# Editing a minibinder against a bacterial enoyl-CoA hydratase/isomerase family protein

The starting design was a 64-residue minibinder that lay along a strand edge of its target, a bacterial enoyl-CoA hydratase/isomerase family protein. All structures were predicted, and binding outcomes were computed from their interfaces, not measured.

Target sequence: MEIADRIAVVTLDRPDKRNAIDYKLHEGLERALPQLGFDPDVGAIVLTGAGNAFCAGGDLTGFYPPGASGPAAVLRNRELNWAIARCEAPLIAAVNGTAAGLGATIALMCDVIFMADTAKIGDTHPAVGLTAGDGGQAIWPLLVGPHRAKEYLMAGELIPASEADRIGLVNHVVPAEDLMPRALAYARKLADGAQLAIRWTKLAVNKLILQQLNLTLEFGLAAEFMCTTTEDSKEAFAAFREKRKPVFRGR

Starting design: SKKVVVRIFELNEDGEELPLIRIDPFYGVTDEDLIEELADKQRKNFAKWKGYPIDVIIKDEDEN

Folding the sequences together gives this model.
Amino acid sequence: MEIADRIAVVTLDRPDKRNAIDYKLHEGLERALPQLGFDPDVGAIVLTGAGNAFCAGGDLTGFYPPGASGPAAVLRNRELNWAIARCEAPLIAAVNGTAAGLGATIALMCDVIFMADTAKIGDTHPAVGLTAGDGGQAIWPLLVGPHRAKEYLMAGELIPASEADRIGLVNHVVPAEDLMPRALAYARKLADGAQLAIRWTKLAVNKLILQQLNLTLEFGLAAEFMCTTTEDSKEAFAAFREKRKPVFRGR
Amino acid sequence: SKKVVVRIFELNEDGEELPLIRIDPFYGVTDEDLIEELADKQRKNFAKWKGYPIDVIIKDEDEN
């Protein structure tokens, strides 16, 4: 029995952790998205978050497998970026709430991005002393141009949906109650369309994204890891745990 | 009505299932006579995830 032209809905499902990405969730997405995208009967995929956030970023308490060294494991993280960029089915982000750091990267690497008007998005890595290097450095310049990309990435702040709309970071900002209906209506439109033409159109466009990932991702991941050895990164995490404002020294 | 759900999860130290990713692979499909066949198809599709905590369940549409 086969059901053609179907929609798959993928939900990040750690709402008590604001859908933060630990290593098992990271690997789960790496496997699930290509498997759904390779299925010729899947016409479109909608990706969203459970609860009040889309994805608050990496879960630093469990981001690496037990026993793995950071240097030995850091480049493995590129596999999620590749899985998203090479996903053959249309991949639609429904950004239901905060998309921060890696969460922003995941959302922005999707093909079409719907965002709730109550949501916020941003690559927050630099605010905690880390390079914005997990894919934002590749995707933001393609979406908003390099000058705006540098402005927002260096600031490392979350921006409201109205600002994301103004700069062209996302395709559609909608009332929160309309988010899933609008994302699913678009998914249905694509799923009812000419599948090979639609799939190959997005894959052709994604050659630009793959080129930028190939050019910049490994440096970004390595630089992000090197930042974990700085005094500023350690100060940022200490300040977070102590609920105080960090004092950065530039080292 | 019923739907197929693929659950990807992890186990804590006490063996409790902690959710990671939820997949509705047949969104909007409501034919309850097909639901067991669809669930079995997904079990086969995800069987190759050997060693990864995943299962395929059938839920009422009104459940999260």
């Amino acid at each position: 029995m086969e059901i053609a032209d179907r929609i798959a809905v993928v939900t990040l499902d750690r709402p008590d952790k604001r859908n933060a990405i630990d290593y098992k969730l990271h690997e789960g997405l790496e496997r699930a998205l290509p498997q759904l995208g390779f299925d010729p009967d899947v016409g479109a995929i909608v990706l969203t978050g459970a609860g009040n956030a889309f994805c608050a970023g990496g879960d630093l308490t469990g981001f690496y497998p037990p026993g793995a060294s950071g240097p030995a494991a850091v480049l493995r993280n590129r596999e999620l970026n590749w899985a998203i960029a090479r996903c053959e089915a249309p991949l639609i982000a429904a950004v239901n709430g905060t998309a921060a750091g890696l969460g922003a990267t995941i959302a922005l690497m999707c093909d079409v991005i719907f965002m709730a008007d109550t949501a916020k998005i941003g690559d927050t890595h630099p605010a905690v002393g880390l390079t914005a290097g997990d894919g934002g450095q590749a995707i933001w310049p393609l979406l908003v141009g390099p000058h705006r990309a540098k402005e927002y990435l260096m600031a490392g702040e979350l921006i409201p949906a109205s600002e994301a709309d103004r700069i062209g970071l996302v395709n559609h900002v909608v009332p929160a109650e309309d988010l899933m209906p609008r994302a699913l209506a678009y998914a249905r439109k694509l799923a009812d369309g000419a599948q090979l033409a639609i799939r190959w159109t997005k894959l052709a466009v994604n050659k630009l994204i793959l080129q930028q990932l190939n050019l910049t991702l490994e440096f970004g991941l390595a630089a992000e890891f090197m930042c974990t050895t700085t005094e500023d990164s350690k100060e940022a995490f200490a300040a977070f745990r102590e609920k105080r404002k960090p004092v950065f020294r530039g080292r | 009505s019923k739907k197929v759900v693929v659950r990807i999860f992890e186990l804590n130290e006490d063996g409790e299932e902690l959710p990671l990713i939820r997949i509705d692979p047949f969104y909007g499909v409501t034919d309850e006579d097909l639901i067991e066949e669809l669930a079995d198809k997904q079990r086969k599709n995800f069987a190759k995830w050997k060693g990864y905590p995943i299962d395929v369940i059938i839920k009422d549409e009104d459940e999260n």

The binder's second strand paired with the target, with backbone hydrogen bonds from Leu20, Arg22 and Asp24 to target Asp13, Thr11 and Val9. Between them, binder Ile21 and Ile23 faced nonpolar target residues. The binder's helix covered the target's N-terminus, while its loop residues Trp49 and Tyr52 rested on a target helix. Each step was compared with the baseline, the best design up to that point.

## The paired strand and the helix beside it

Step 1 was I23H. With it installed, the design was predicted to be a far inferior binder. Histidine touched target Val10 and Leu36 just as Ile23 had, but binder Asn45 and Trp49 lost their hydrogen bonds to target Gln35. A polar ring probably suited these aliphatic neighbours poorly.

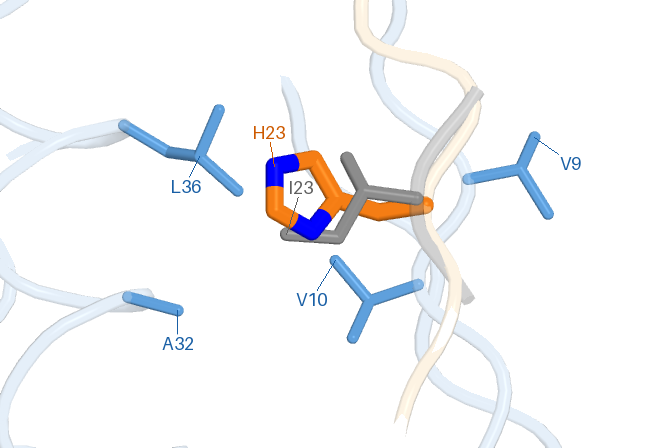
I23H, with the old side chain in gray, the new one in orange, and target Val9, Val10, Ala32 and Leu36 in blue. Only one of the repeated predictions is pictured each time, with dashes for its possible hydrogen bonds; a bond that most other predictions lack is treated as absent in the text.

In step 2, grafting I21Y onto the baseline greatly loosened its predicted grip. Binder Ile21 had nestled against target Leu25, Gly28 and Leu29. Tyrosine gave up Leu29, reached Ala32 and hydrogen-bonded to the Gly28 backbone. The long ring seemed unable to fit where isoleucine had sat.

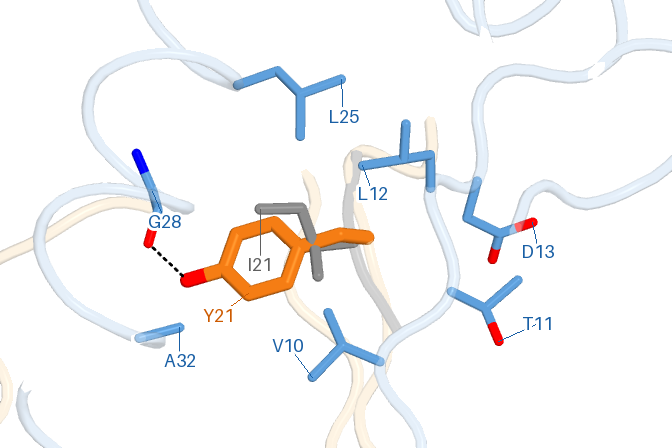
I21Y among target Val10, Leu12, Leu25, Gly28 and Ala32.

Benchmarked against the baseline, step 3's L38R variant ranked lower for predicted binding. Leu38, on the binder's helix, had leaned on target Ile3. Arginine found no lasting partner, and binder Leu34 lost target Met1, suggesting that the target's N-terminus was better held by nonpolar contact here.

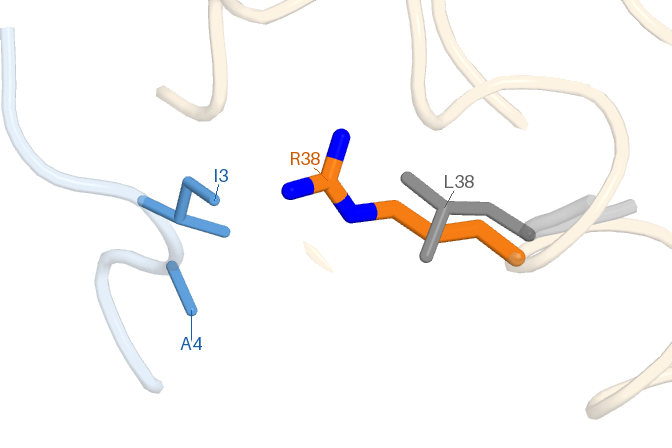
L38R beside target Ile3 and Ala4.

Step 4 installed D24N, giving a roughly equivalent binder in the model. This strand position kept its backbone hydrogen bond with target Val9. That bond needs no side-chain charge, which may explain the tolerance. The baseline kept Asp24.

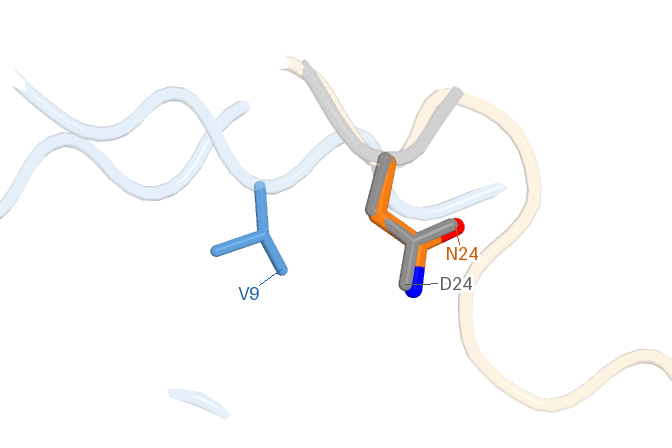
D24N opposite target Val9.

Adding I23T and K48R together in step 5 sharply weakened the predicted hold. On the binder's strand, the smaller, more polar Thr23 retained target Val10 but lost Leu36. On its helix, Lys48 had only grazed target Gln35, and arginine made no consistent contact. Lost nonpolar packing was a plausible cause, though neither edit was tested alone.

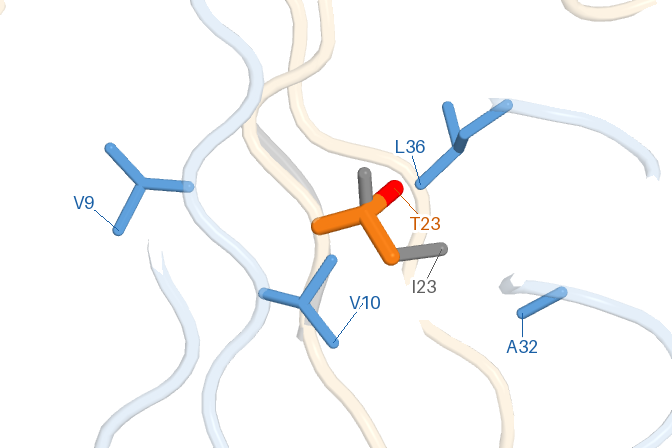
I23T near target Val9, Val10, Ala32 and Leu36.

## Around the target's N-terminus

Set against the baseline, step 6's variant with P25A and E37K ranked higher for predicted binding. Binder Pro25 had made a backbone hydrogen bond to target Arg6; alanine instead touched target Ala8, and binder Phe26 gained backbone pairing with target Ile7. Binder Glu37 had bonded to the backbone of target Met1, whereas lysine had no stable partner. Binder Leu38 and Gln42 picked up target Asp41 and Asp39, respectively, although binder Arg22 lost its packing and its salt bridge to target Asp13.

Removing proline may have let the strand pair further, and lysine may have suited the acidic surroundings, but their contributions were not separated. Both edits were carried forward.

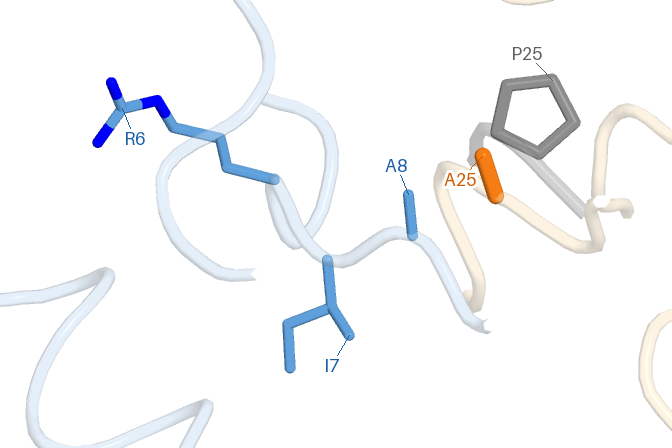
P25A alongside target Arg6, Ile7 and Ala8.

With D31E and F46V installed in step 7, the design was predicted to be an inferior binder. Binder loop residue Asp31 had made a backbone hydrogen bond to target Glu2 despite their like charges; glutamate lay against target Met1 instead. Binder position 46 only brushed target Gln35 before and after. These contacts did not clearly explain the decline.

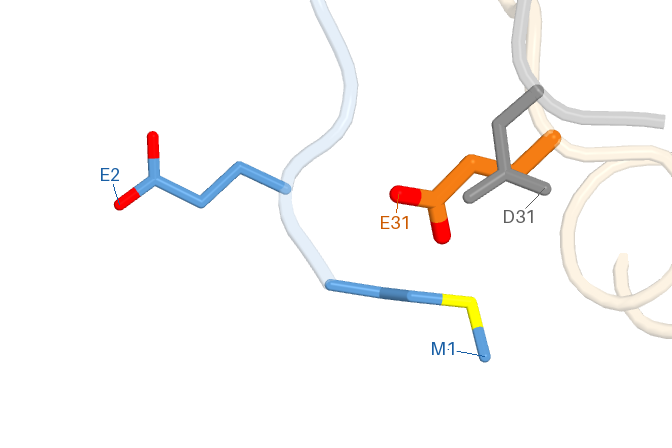
D31E next to target Met1 and Glu2.

## The flanks of the interface

In step 8, grafting E10Q onto the baseline loosened its modelled grip. Glu10, on the binder's first strand, had lain against target Lys24, close to the like-charged Asp22. Glutamine held no steady contact, and binder Trp49 and Tyr52 lost hydrogen bonds to target Gln35 and Lys24. Attraction to the lysine may have outweighed repulsion from the aspartate.

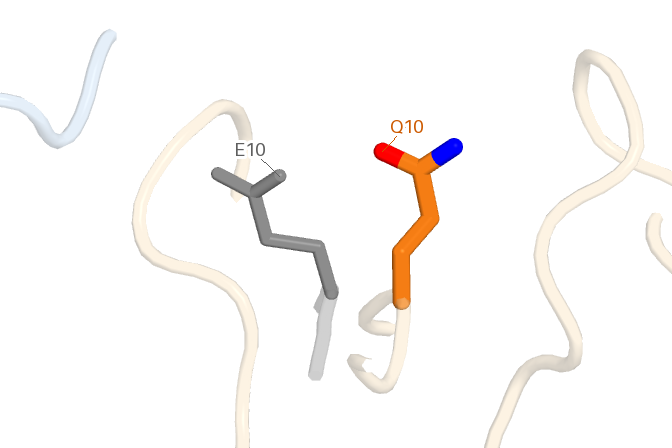
E10Q, with the old binder laid onto the new pose and no target residue near enough to draw.

Step 9 combined P19G and L34I, and ranked far below the baseline for predicted binding. Binder Pro19 had touched target Asp13 from the strand, and binder Leu34 had touched target Glu2 from the helix. The variant could not be placed reliably, leaving no new contacts to interpret. Glycine might have made the strand too flexible, or the β-branched isoleucine might have strained the helix.

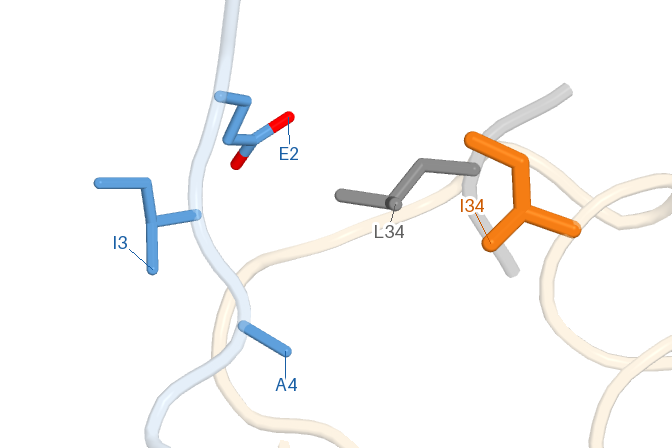
L34I, with the variant laid onto the earlier design's pose near target Glu2, Ile3 and Ala4.

With Q42L in place, step 10 gave a binder predicted to be about equivalent. Gln42, on the binder's helix, had hydrogen-bonded to target Asp39, which leucine scarcely reached. That bond apparently added little, and the edit was not kept.

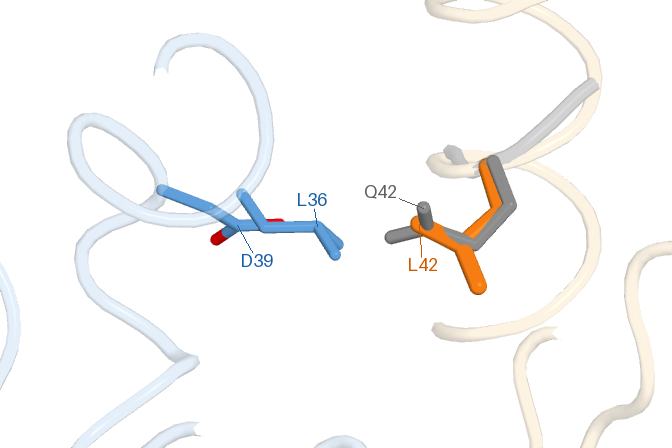
Q42L near target Leu36 and Asp39.

## Along the paired strand

Introducing R22Y in step 11 left the predicted grip essentially unchanged. Tyrosine preserved the backbone pairing with target Thr11 and added contact with target Asp13, while binder Leu38 lost target Asp41. The backbone seemed to matter more than the side chain here. The baseline retained Arg22.

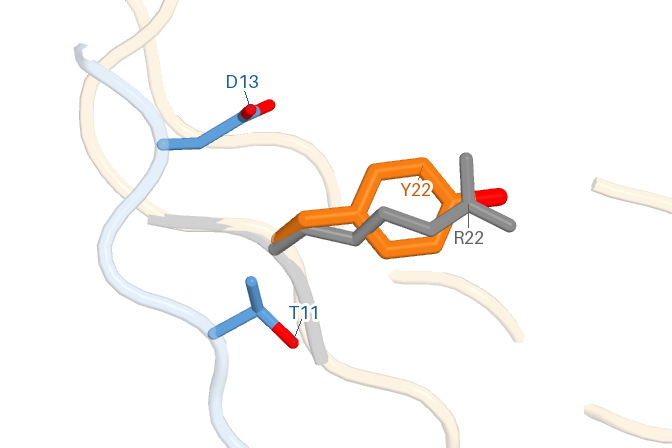
R22Y across from target Thr11 and Asp13.

Compared with the baseline, step 12's L20H variant ranked about equally for predicted binding. Histidine kept leucine's backbone bond with target Asp13 and its contacts with target Arg14, Lys24 and Leu25, and added a hydrogen bond to target Asp22. This largely charged patch appeared to accept either residue. The edit was not carried forward.

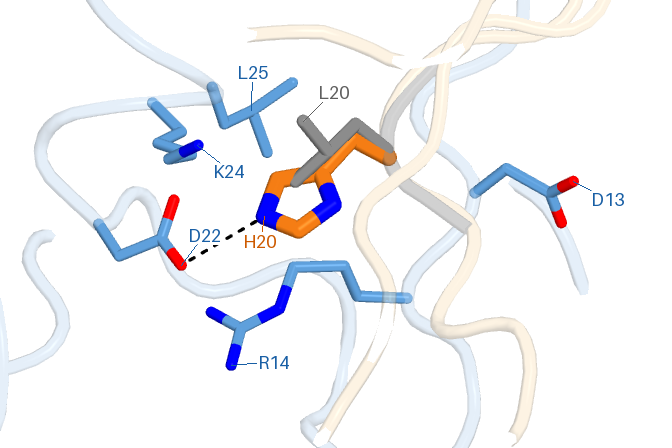
L20H among target Asp13, Arg14, Asp22, Lys24 and Leu25.

Step 13 installed I21T and N45D, and the design was expected to be a far inferior binder. Binder Ile21 had fitted against target Leu25, Gly28 and Leu29, while Asn45, on the binder's helix, had skimmed target Gln35 and Asp39. No dependable pose emerged for the variant. Threonine offered less nonpolar surface and aspartate could have repelled target Asp39, so either might have contributed.

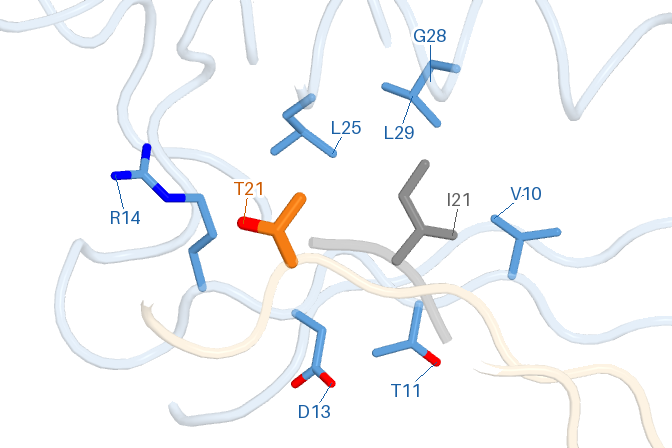
I21T, with the variant laid onto the earlier design's pose by target Val10, Leu25, Gly28 and Leu29.

In step 14, grafting F26L onto the baseline improved its predicted grip. At the end of the binder's strand, Phe26 had lain against target Ala4, Asp41 and Val42. Leucine packed against target Ile7 and Val9 instead, kept the backbone pairing with Ile7 and extended it to Arg6. Binder Glu10 also gained a salt bridge with target Arg14. The smaller aliphatic side chain probably let the two strands settle together more closely. F26L joined the baseline.

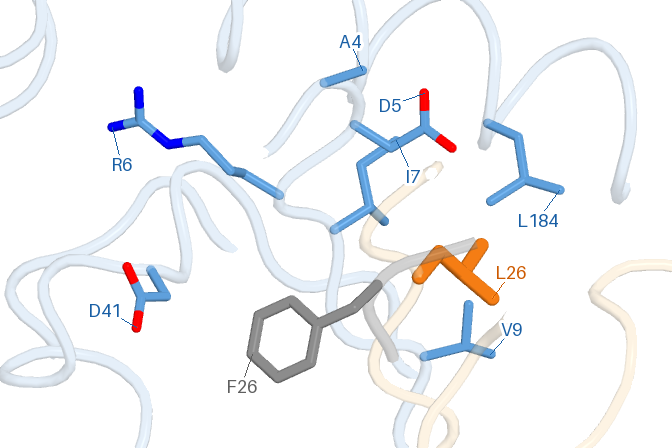
F26L with target Ala4, Arg6, Ile7, Val9 and Asp41.

Benchmarked against that baseline, step 15's variant with D24L and F46Y ranked far lower for predicted binding. Binder Leu24 kept the backbone bond with target Val9 and added packing against it. Binder Tyr46 rested on target Gln35, which phenylalanine had hardly reached. The added contacts did not explain the drop, and neither edit could be singled out.

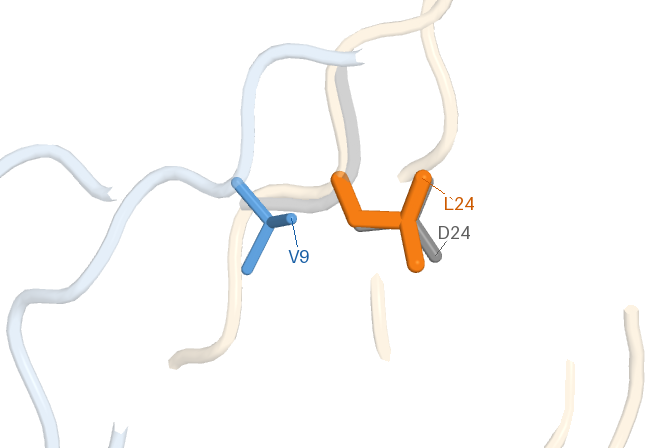
D24L opposite target Val9.

With I21N installed in step 16, the design was modelled as a far inferior binder. Asparagine only grazed target Leu25, Gly28 and Leu29, where isoleucine had packed, and binder Tyr27 lost its backbone bonds with target Ala4 and Asp5. Together with the tyrosine and threonine variants, this suggested that binder position 21 needed both nonpolar character and a fitting size.

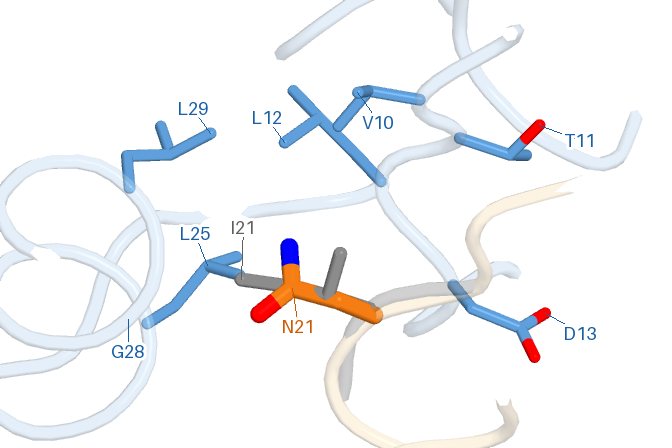
I21N among target Thr11, Leu12, Asp13, Leu25, Gly28 and Leu29.

## The whole interface

The best design came from step 14 and carried P25A, E37K and F26L. It ranked far above the start for predicted binding, and its interface was modelled with confidence.

Final design: SKKVVVRIFELNEDGEELPLIRIDALYGVTDEDLIEKLADKQRKNFAKWKGYPIDVIIKDEDEN

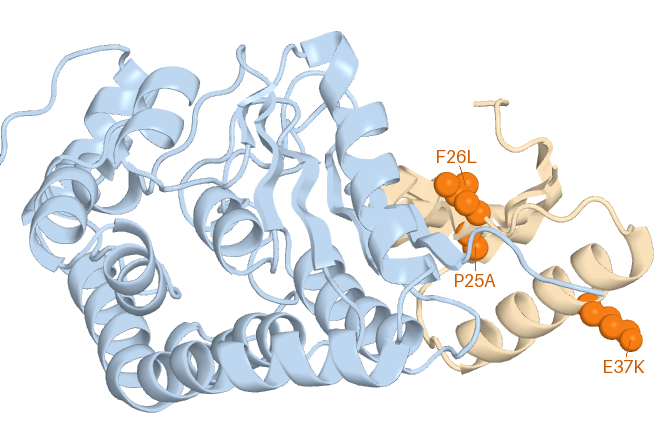
The final complex, with the target in pale blue, the binder in pale orange and the side chains that differ from the start as orange spheres.

The predictions favored a binder strand paired with the target's backbone from Asp13 to Arg6, with isoleucine at binder positions 21 and 23 facing target Leu25, Gly28, Leu29 and Leu36. They preferred leucine to phenylalanine at binder position 26, and favored Ala25 and Lys37 as a pair. On the flanks, they favored the binder's nonpolar Leu38 against target Ile3 and its acidic Glu10 near target Lys24 and Arg14. Binder positions 20, 22, 24 and 42 each tolerated the one substitution tested alone there, without gain.

The predictions argued against polar or oversized residues at binder position 21, histidine at 23, arginine at 38 and glutamine at 10. They also disfavored the pairs I23T with K48R, D31E with F46V, P19G with L34I, I21T with N45D, and D24L with F46Y. Overall, they favored extended backbone pairing and well-fitted aliphatic side chains over simply adding contacts.